The binder covers a patch of a ToxN/AbiQ family toxin, from a type III toxin-antitoxin system of Erysipelotrichales, where two helical stretches and the loops that follow them form one surface. Lysines and arginines are plentiful here, interspersed with aromatic and aliphatic side chains.

The target has the sequence: MVQLGNLYFIKQSFFDLVQDSTLPINKPSDKMGEHGRPSFCAIKIDQGNYYWVIPFSHQVDKYQKVYDKNIRKYGRCDTIEFGYVLGEKKAFLLQNMFPVTEEYFKNVYIDKNTNKPIELSDKLKRNLKSKANKLLSFYYRKGIKLMFTDVEGILQKLNVI

The starting design, an 86-residue minibinder, is: NRFGLSKEDALEAVLAAFEEAEREEKGKDPALAEEARRSAENARERYEESADVESFERDALRLIMSSSLFDRLFDLFLEAARRFKQ

The predicted pose of the binder on its target:
């Protein structure tokens, strides 16, 4: 059962189905096997019964440059948020957020020290949801896509529109 | 181009939106009015730096999204864009 606010791995079959080059690709992990990069489950869309997820990256320096460019050009950055996962700073990539249905969720990301789902701070979760809702408001209300992903193509392949 | 406007008309629509937002906020929240005024100046800079109408429209939408008044500004922009579209 998918729960908002948790980090999830996404099945390779999803990426094979949608074939969107802007999406993160699962990468082998030398330490933990084949799970790849997890994503934050931010928003559920009741019509069509699917979720919006936000991938994150360890490449903080790379995405800090993108963040700073957005600040210079627009005064804010609504496409990247920084936060901590297991004590390490990560870049959450709202610009690459994507829709996914429940059958493609793999396992929840577990903190091995507590044997419980990894907890993000309440502030980080609120900020991610707030920025995601802003981007999605443009998409659903006005049909304007400001993220990189092929949202309409993915939704069609998921059979939710 | 999504709105069917020339680059110049897109600028005028964006400026109209920010100027109206500034006017609406001036007697209520001077900080938000100043934000709208500075955003209009930023829009002029994006216009001069952008190569074509599509890149300018993207920058303008990013400016609207980045504003504290983004919902109101978007509605004002669409209203202005309709007036410039023939």
């Amino acid at each position: 059962m998918v729960q908002l606010g948790n980090l999830y791995f996404i099945k390779q079959s999803f990426f094979d189905l949608v074939q969107d080059s802007t999406l993160p690709i699962n990468k082998p992990s030398d330490k933990m096997g084949e799970h790849g990069r997890p994503s934050f489950c931010a928003i559920k869309i009741d019509q069509g019964n699917y979720y919006w997820v936000i991938p994150f990256s360890h490449q903080v320096d790379k995405y800090q440059k993108v963040y700073d460019k957005n600040i210079r050009k627009y005064g804010r950055c609504d496409t990247i948020e920084f936060g901590y996962v297991l004590g390490e700073k990560k870049a959450f990539l709202l610009q690459n957020m994507f829709p996914v249905t429940e059958e493609y969720f793999k396992n929840v990301y577990i903190d091995k020290n507590t044997n419980k789902p990894i907890e993000l701070s309440d502030k980080l979760k609120r900020n991610l949801k707030s920025k995601a809702n802003k981007l999605l408001s443009f998409y659903y209300r006005k049909g304007i896509k400001l993220m990189f992903t092929d949202v309409e193509g993915i939704l069609q392949k998921l059979n939710v529109i | 181009n999504r709105f069917g406007l020339s680059k110049e008309d897109a600028l005028e629509a964006v400026l109209a939106a920010f100027e109206e937002a500034e006017r609406e906020e001036k007697g209520k929240d001077p900080a938000l009015a100043e934000e709208a005024r500075r955003s209009a100046e930023n829009a002029r800079e994006r216009y001069e730096e952008s190569a074509d109408v599509e890149s300018f429209e993207r920058d303008a939408l990013r400016l609207i999204m980045s504003s504290s008044l983004f919902d109101r500004l978007f509605d004002l922009f669409l209203e202005a864009a309709r007036r410039f579209k023939q």

All structures and outcomes described here are computed, and none has been checked by experiment. The binder presents mainly its third helix to the toxin, with further contacts from its second and fourth helices and its N-terminal loop. Each design introduces a binder mutation into the current lead, the best sequence so far, and is compared with it.

The first design carries p.Asp59Phe in the third helix, where the aspartate forms a salt bridge with target Lys73 and both hydrogen bonds to and rests against target Tyr74. In the calculations, the mutation appears to compromise binding, and the starting design remains the current lead. The variant cannot be placed reliably on the target. Phenylalanine offers neither a charge nor a hydrogen-bond acceptor, which may account for the loss.

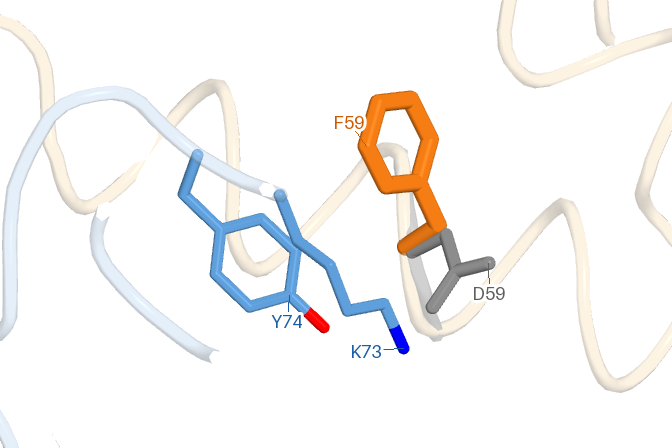
The site of p.Asp59Phe, with the old side chain in gray, the new one in orange, and target Lys73 and Tyr74 in blue. Only one of the repeated predictions is pictured each time, with dashes for its possible hydrogen bonds; the discussion ignores those that don't recur across predictions.

In the second helix, p.Asn42Arg replaces an asparagine that hydrogen bonds to the backbone of target Lys73. According to the model, this probably enhances recognition of the target, and the design becomes the current lead. Arg42 lies against target Tyr74 and Gly75, while binder Ser66 gains a hydrogen bond to target Asp78 and binder Phe3 leaves target Ile144. Arginine's long chain and flat tip may suit the surface where the target helix turns into a loop.

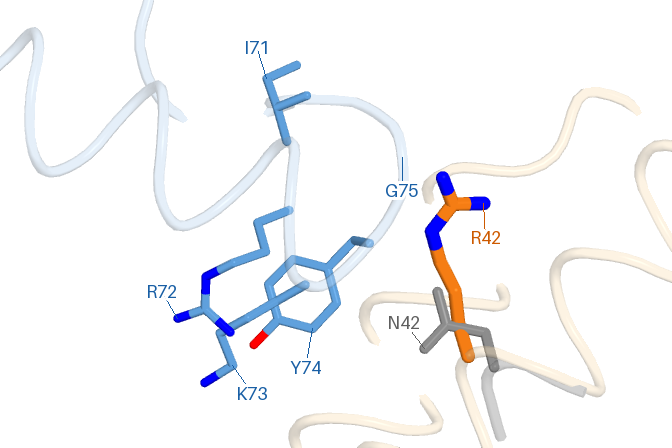
The mutation p.Asn42Arg beside target Ile71, Arg72, Lys73, Tyr74 and Gly75.

The mutation p.Arg62Ala shortens a third-helix residue that hydrogen bonds to target Asn70 and lies across target Tyr74 and Leu146. It seems to hurt predicted binding severely and is not kept. Ala62 reaches only Tyr74, and binder Arg2, Arg46 and Ser66 lose hydrogen bonds to the target, although the backbone of binder Ser67 gains one. A methyl group is probably too small to fill the space between Tyr74 and Leu146.

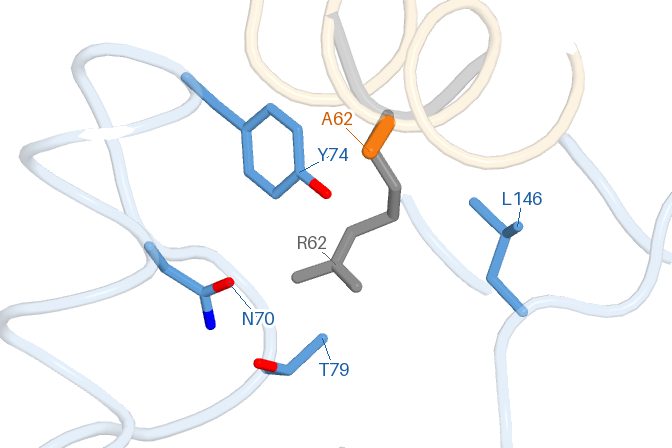
The mutation p.Arg62Ala with target Asn70, Tyr74, Thr79 and Leu146.

The next design, p.Arg42Lys, alters the arginine resting on target Tyr74 and Gly75. With lysine installed, the binder is predicted to be inferior, so Arg42 stays. Lys42 touches the same residues, and binder Ile64 even gains contact with target Phe138, so the contacts do not explain the decline. Positive charge alone seems insufficient to reproduce what arginine contributes.

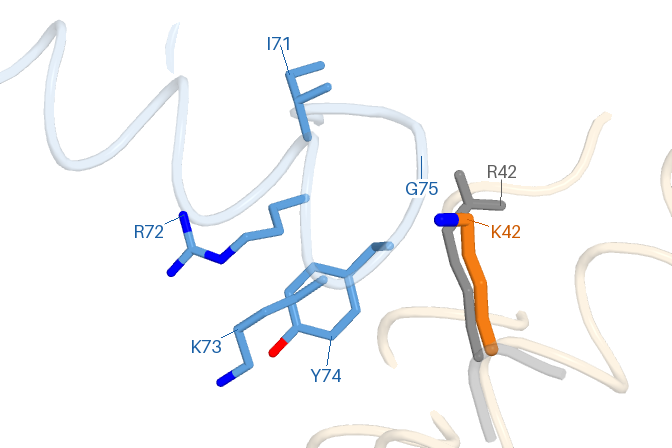
The mutation p.Arg42Lys alongside target residues Ile71 to Gly75.

One turn along the second helix, p.Arg46Met replaces an arginine that leans on target Lys73 and hydrogen bonds to its backbone. If this mutation is made, binding is expected to be much poorer, and the current lead stands. No dependable bound arrangement emerges. Methionine keeps a long, flexible chain, which suggests that the position needs something supplied by arginine's guanidinium group.

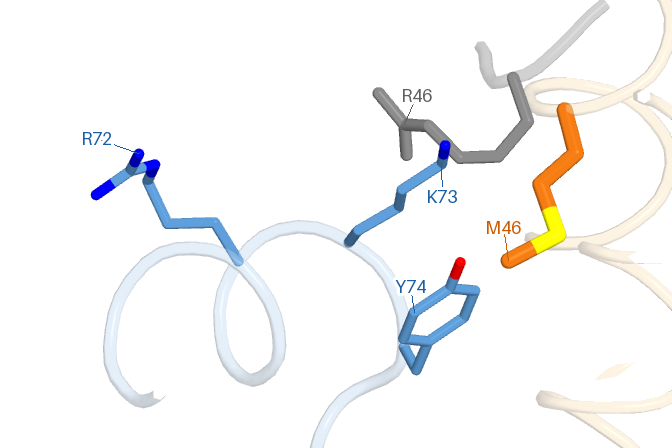
The mutation p.Arg46Met near target Arg72, Lys73 and Tyr74.

With p.Arg46Lys, the same contact with target Lys73 is offered a different cation. In the calculations this appears to compromise binding severely, and Arg46 is retained. The binder's placement is again uncertain. Because lysine preserves the charge, the reach, flat shape or hydrogen-bonding geometry of arginine is the more plausible requirement.

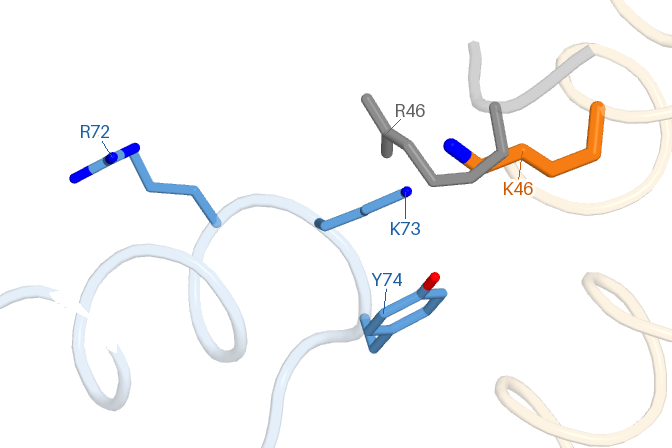
The mutation p.Arg46Lys near target Arg72, Lys73 and Tyr74.

The mutation p.Asp59Tyr puts a phenol in place of the carboxylate that engages target Lys73 and Tyr74. According to the model, it probably impairs recognition greatly, and it is set aside. The modelled complex is too uncertain for contacts to be assigned. Tyrosine can form hydrogen bonds, but a hydroxyl on a bulky neutral ring is presumably no substitute for a compact negative charge.

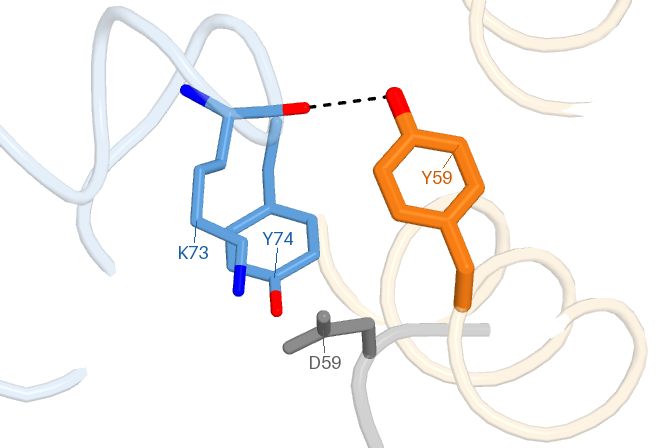
The mutation p.Asp59Tyr with target Lys73 and Tyr74.

At the neighbouring third-helix position, p.Arg58Leu changes a residue that only grazes target Lys145 and Leu146. The mutation seems not to matter for predicted binding, and the current lead keeps Arg58. Leu58 just brushes Leu146, while binder Leu61 and Ile64 gain contact with target Phe138 and the backbone of binder Ser66 hydrogen bonds to target Arg76. These additions bring no clear benefit, and position 58 may be too peripheral for the exchange to register.

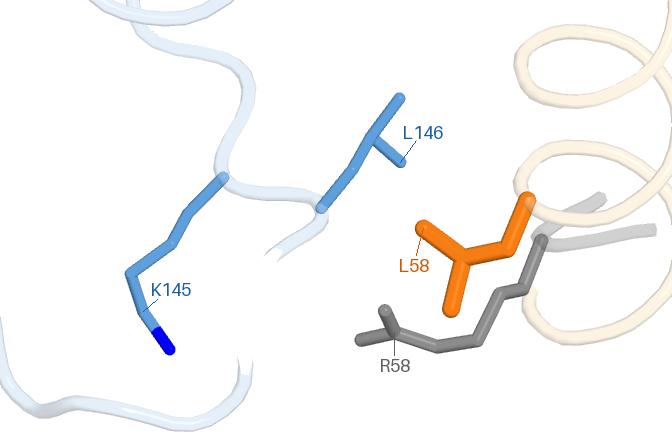
The mutation p.Arg58Leu beside target Lys145 and Leu146.

In p.Arg62Met, an uncharged chain replaces the arginine that spans target Tyr74 and Leu146 and hydrogen bonds to target Asn70. With methionine installed, the binder is predicted to be far superior, and it becomes the current lead, carrying p.Asn42Arg/p.Arg62Met. Met62 keeps the packing against Tyr74 and Leu146 without the hydrogen bond, and binder Met65 and Ser66 lose their contacts with target Asp78. Read alongside the alanine variant, this suggests that nonpolar filling is what counts here. Methionine may provide it without bringing a positive charge into an already basic surface.

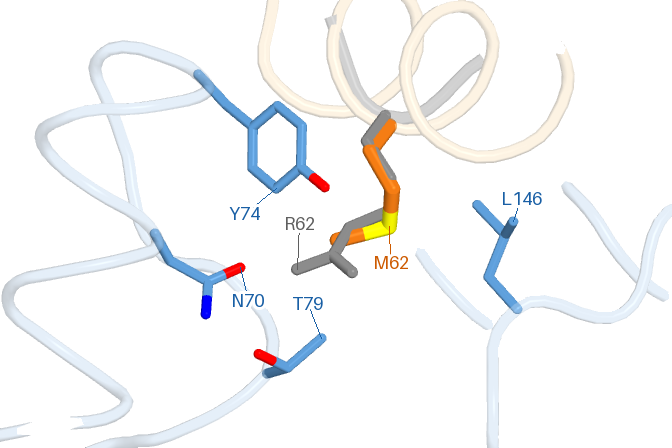
The mutation p.Arg62Met with target Asn70, Tyr74, Thr79 and Leu146.

In the fourth helix, p.Asp75Glu lengthens an acidic residue that forms a salt bridge with target Lys142. If this mutation is made, binding is expected to be comparable, so Asp75 remains. Glu75 has no persistent partner on the target. The lost salt bridge probably contributes little, as is common for ion pairs exposed to water.

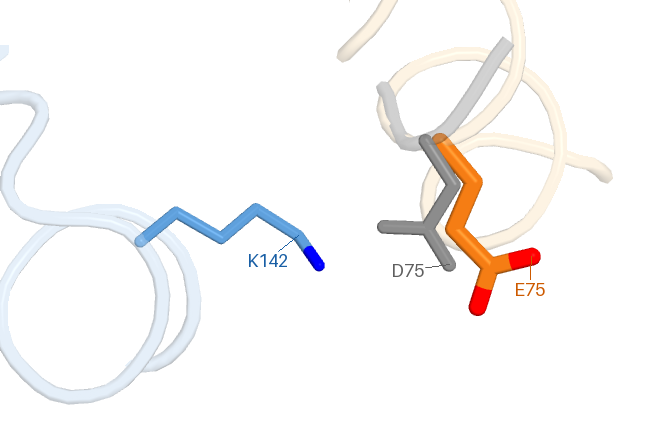
The mutation p.Asp75Glu and target Lys142.

The mutation p.Asp59Trp substitutes the largest side chain for the aspartate paired with target Lys73 and Tyr74. In the calculations it appears to compromise binding heavily, and it is not adopted. The model settles on no trustworthy position for the binder. As with the other aromatic replacements, lost charge and added bulk could both contribute.

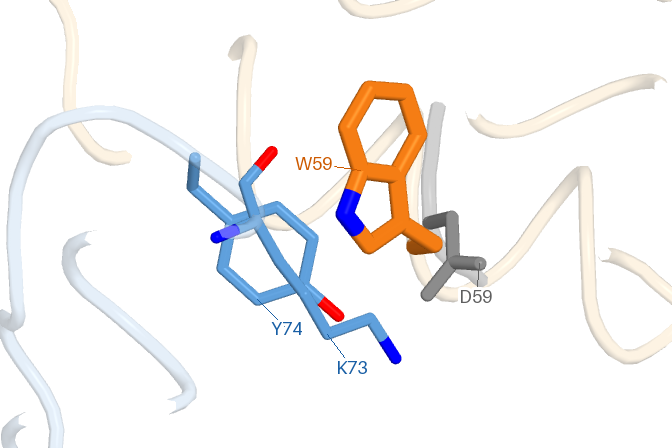
The p.Asp59Trp variant laid onto the earlier design's pose, with target Lys73 and Tyr74.

With p.Asp59Val, the partner of target Lys73 and Tyr74 becomes nonpolar but stays similar in size. According to the model, this probably impairs recognition sharply, leaving the current lead unchanged. Val59 makes only glancing contact with Tyr74, and binder Arg46 loses both its hydrogen bond to the Lys73 backbone and its proximity to target Arg72. Excess bulk therefore seems an incomplete explanation at position 59, and the carboxylate itself is probably needed.

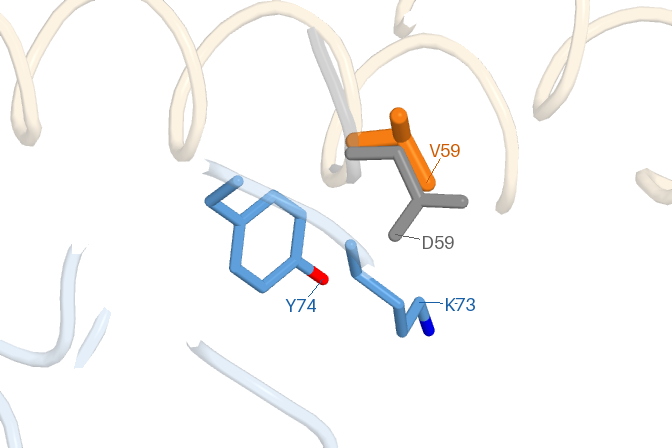
The mutation p.Asp59Val with target Lys73 and Tyr74.

The next design carries p.Leu63Pro, at a third-helix leucine that rests against target Tyr74. The mutation seems to hurt predicted binding badly and is discarded. No reliable complex is obtained. Proline lacks the backbone amide hydrogen used in helical bonding, so it may distort the main binding helix as well as removing the leucine's contact.

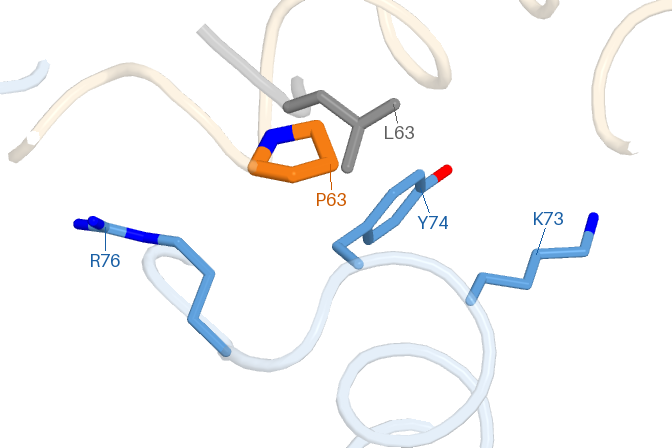
The mutation p.Leu63Pro near target Lys73, Tyr74 and Arg76.

In the loop after the third helix, p.Ser67Trp enlarges a residue that scarcely reaches target Lys134. With tryptophan installed, the binder is predicted to be about equivalent, and Ser67 is kept. Trp67 makes no lasting contact with the target. The ring presumably finds room outside the interface, where it neither obstructs nor assists.

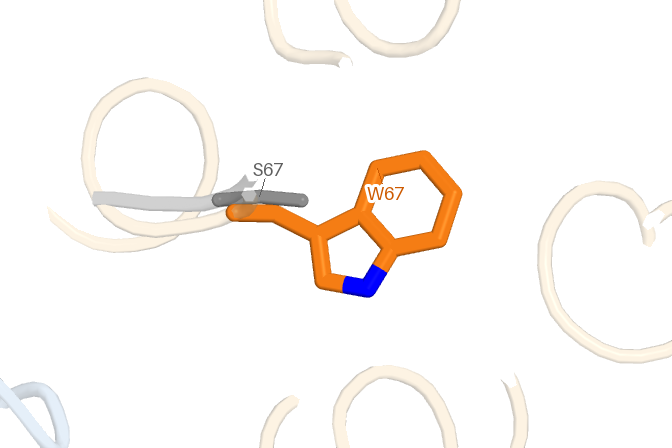
The mutation p.Ser67Trp, with no target residue close enough to be drawn.

The mutation p.Asp59Leu preserves the branching pattern of the aspartate that binds target Lys73 and Tyr74, but in hydrocarbon form. If it is made, binding is expected to be far poorer, so Asp59 stays. Leu59 hardly meets Tyr74, and binder Arg46 loses both its packing and its hydrogen bond with Lys73. Shape alone seems inadequate, and the aspartate may also help hold Lys73 where Arg46 can engage it.

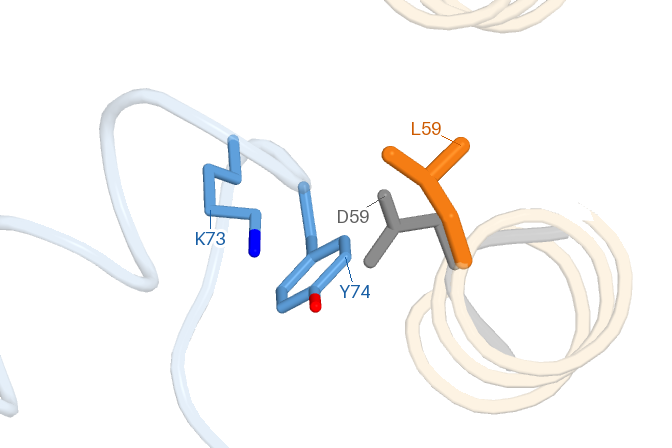
The mutation p.Asp59Leu with target Lys73 and Tyr74.

In the second helix, p.Glu49Ala removes a carboxylate that pairs with target Arg72. In the calculations the mutation appears to be neutral, and the current lead retains Glu49. Ala49 has no stable target contact, and binder Arg46 shifts from the charge of Arg72 toward that of target Lys73, losing its hydrogen bond to the Lys73 backbone. The salt bridge thus seems dispensable, and that hydrogen bond alone is unlikely to explain the preference for arginine at position 46.

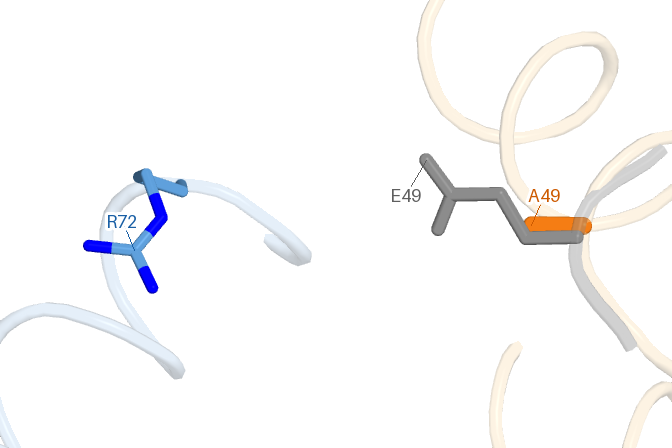
The mutation p.Glu49Ala and target Arg72.

The mutation p.Phe70His changes a fourth-helix ring that sits against target Lys134, Ser137 and Phe138. According to the model, it probably enhances recognition, and it joins the two earlier mutations in the current lead. His70 contacts Lys134 and Phe138 but not Ser137, and binder Asp75 loses its salt bridge with target Lys142. A smaller, more polar ring may suit a site bordered by charged residues, but the contacts themselves do not account for the gain.

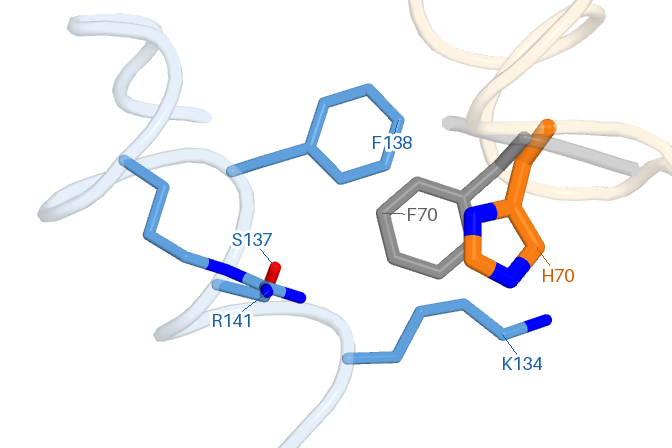
The mutation p.Phe70His with target Lys134, Ser137, Phe138 and Arg141.

In p.Met62Trp, an indole replaces the methionine lying between target Tyr74 and Leu146. The mutation seems to hurt predicted binding greatly, and Met62 is retained. Trp62 keeps both contacts and also reaches target Thr79 and Leu135, while binder Glu49 loses its salt bridge with target Arg72. Although the rigid ring touches more of the target, it may crowd a space to which flexible methionine can adapt.

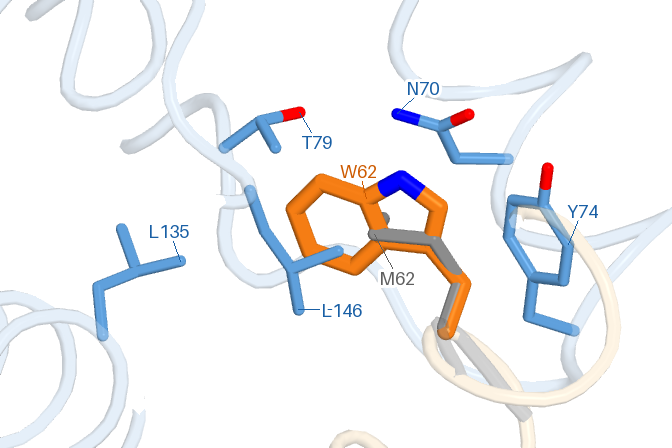
The mutation p.Met62Trp with target Asn70, Tyr74, Thr79, Leu135 and Leu146.

The best design overall is p.Asn42Arg/p.Arg62Met/p.Phe70His, which has a confidently modelled interface and is predicted to bind far better than the starting design.

Its sequence is: NRFGLSKEDALEAVLAAFEEAEREEKGKDPALAEEARRSAERARERYEESADVESFERDALMLIMSSSLHDRLFDLFLEAARRFKQ

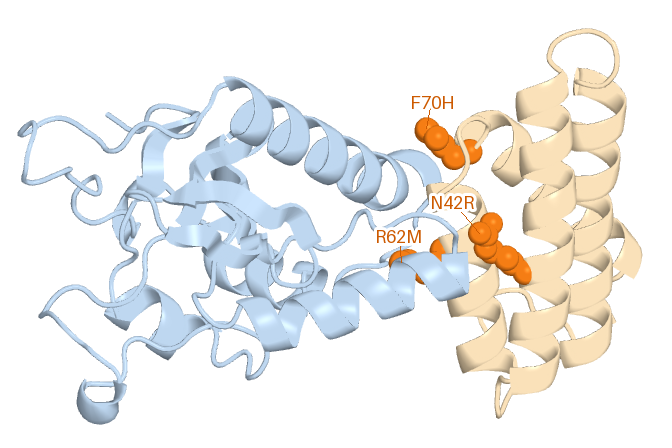
The whole final complex, with the target in pale blue, the binder in pale orange and the side chains of p.Asn42Arg/p.Arg62Met/p.Phe70His as orange spheres.

The predictions favor a binder that surrounds target Lys73 and Tyr74 with closely matched side chains. On the binder, this means aspartate at position 59 to engage both residues, arginine rather than lysine at 42 and 46, and a helix-compatible leucine at 63. Position 62 is best served by a flexible, nonpolar chain of intermediate size, with methionine bridging target Tyr74 and Leu146, while at position 70 histidine is preferred to phenylalanine against target Lys134 and Phe138. Binder Leu61, Ile64, Met65 and Phe74 cover the nonpolar surface around target Leu135, Phe138 and Ile144, and binder Arg2 and Asp71 add polar contacts, although none of these is tested by mutation.

The changes to avoid, on the same computed evidence, are aromatic or aliphatic replacements of binder Asp59, methionine or lysine in place of Arg46, proline at 63, and a very small, very bulky or positively charged residue at 62. Binder positions 49, 58, 67 and 75 each tolerate the one substitution examined, and appear to offer the most freedom for variation.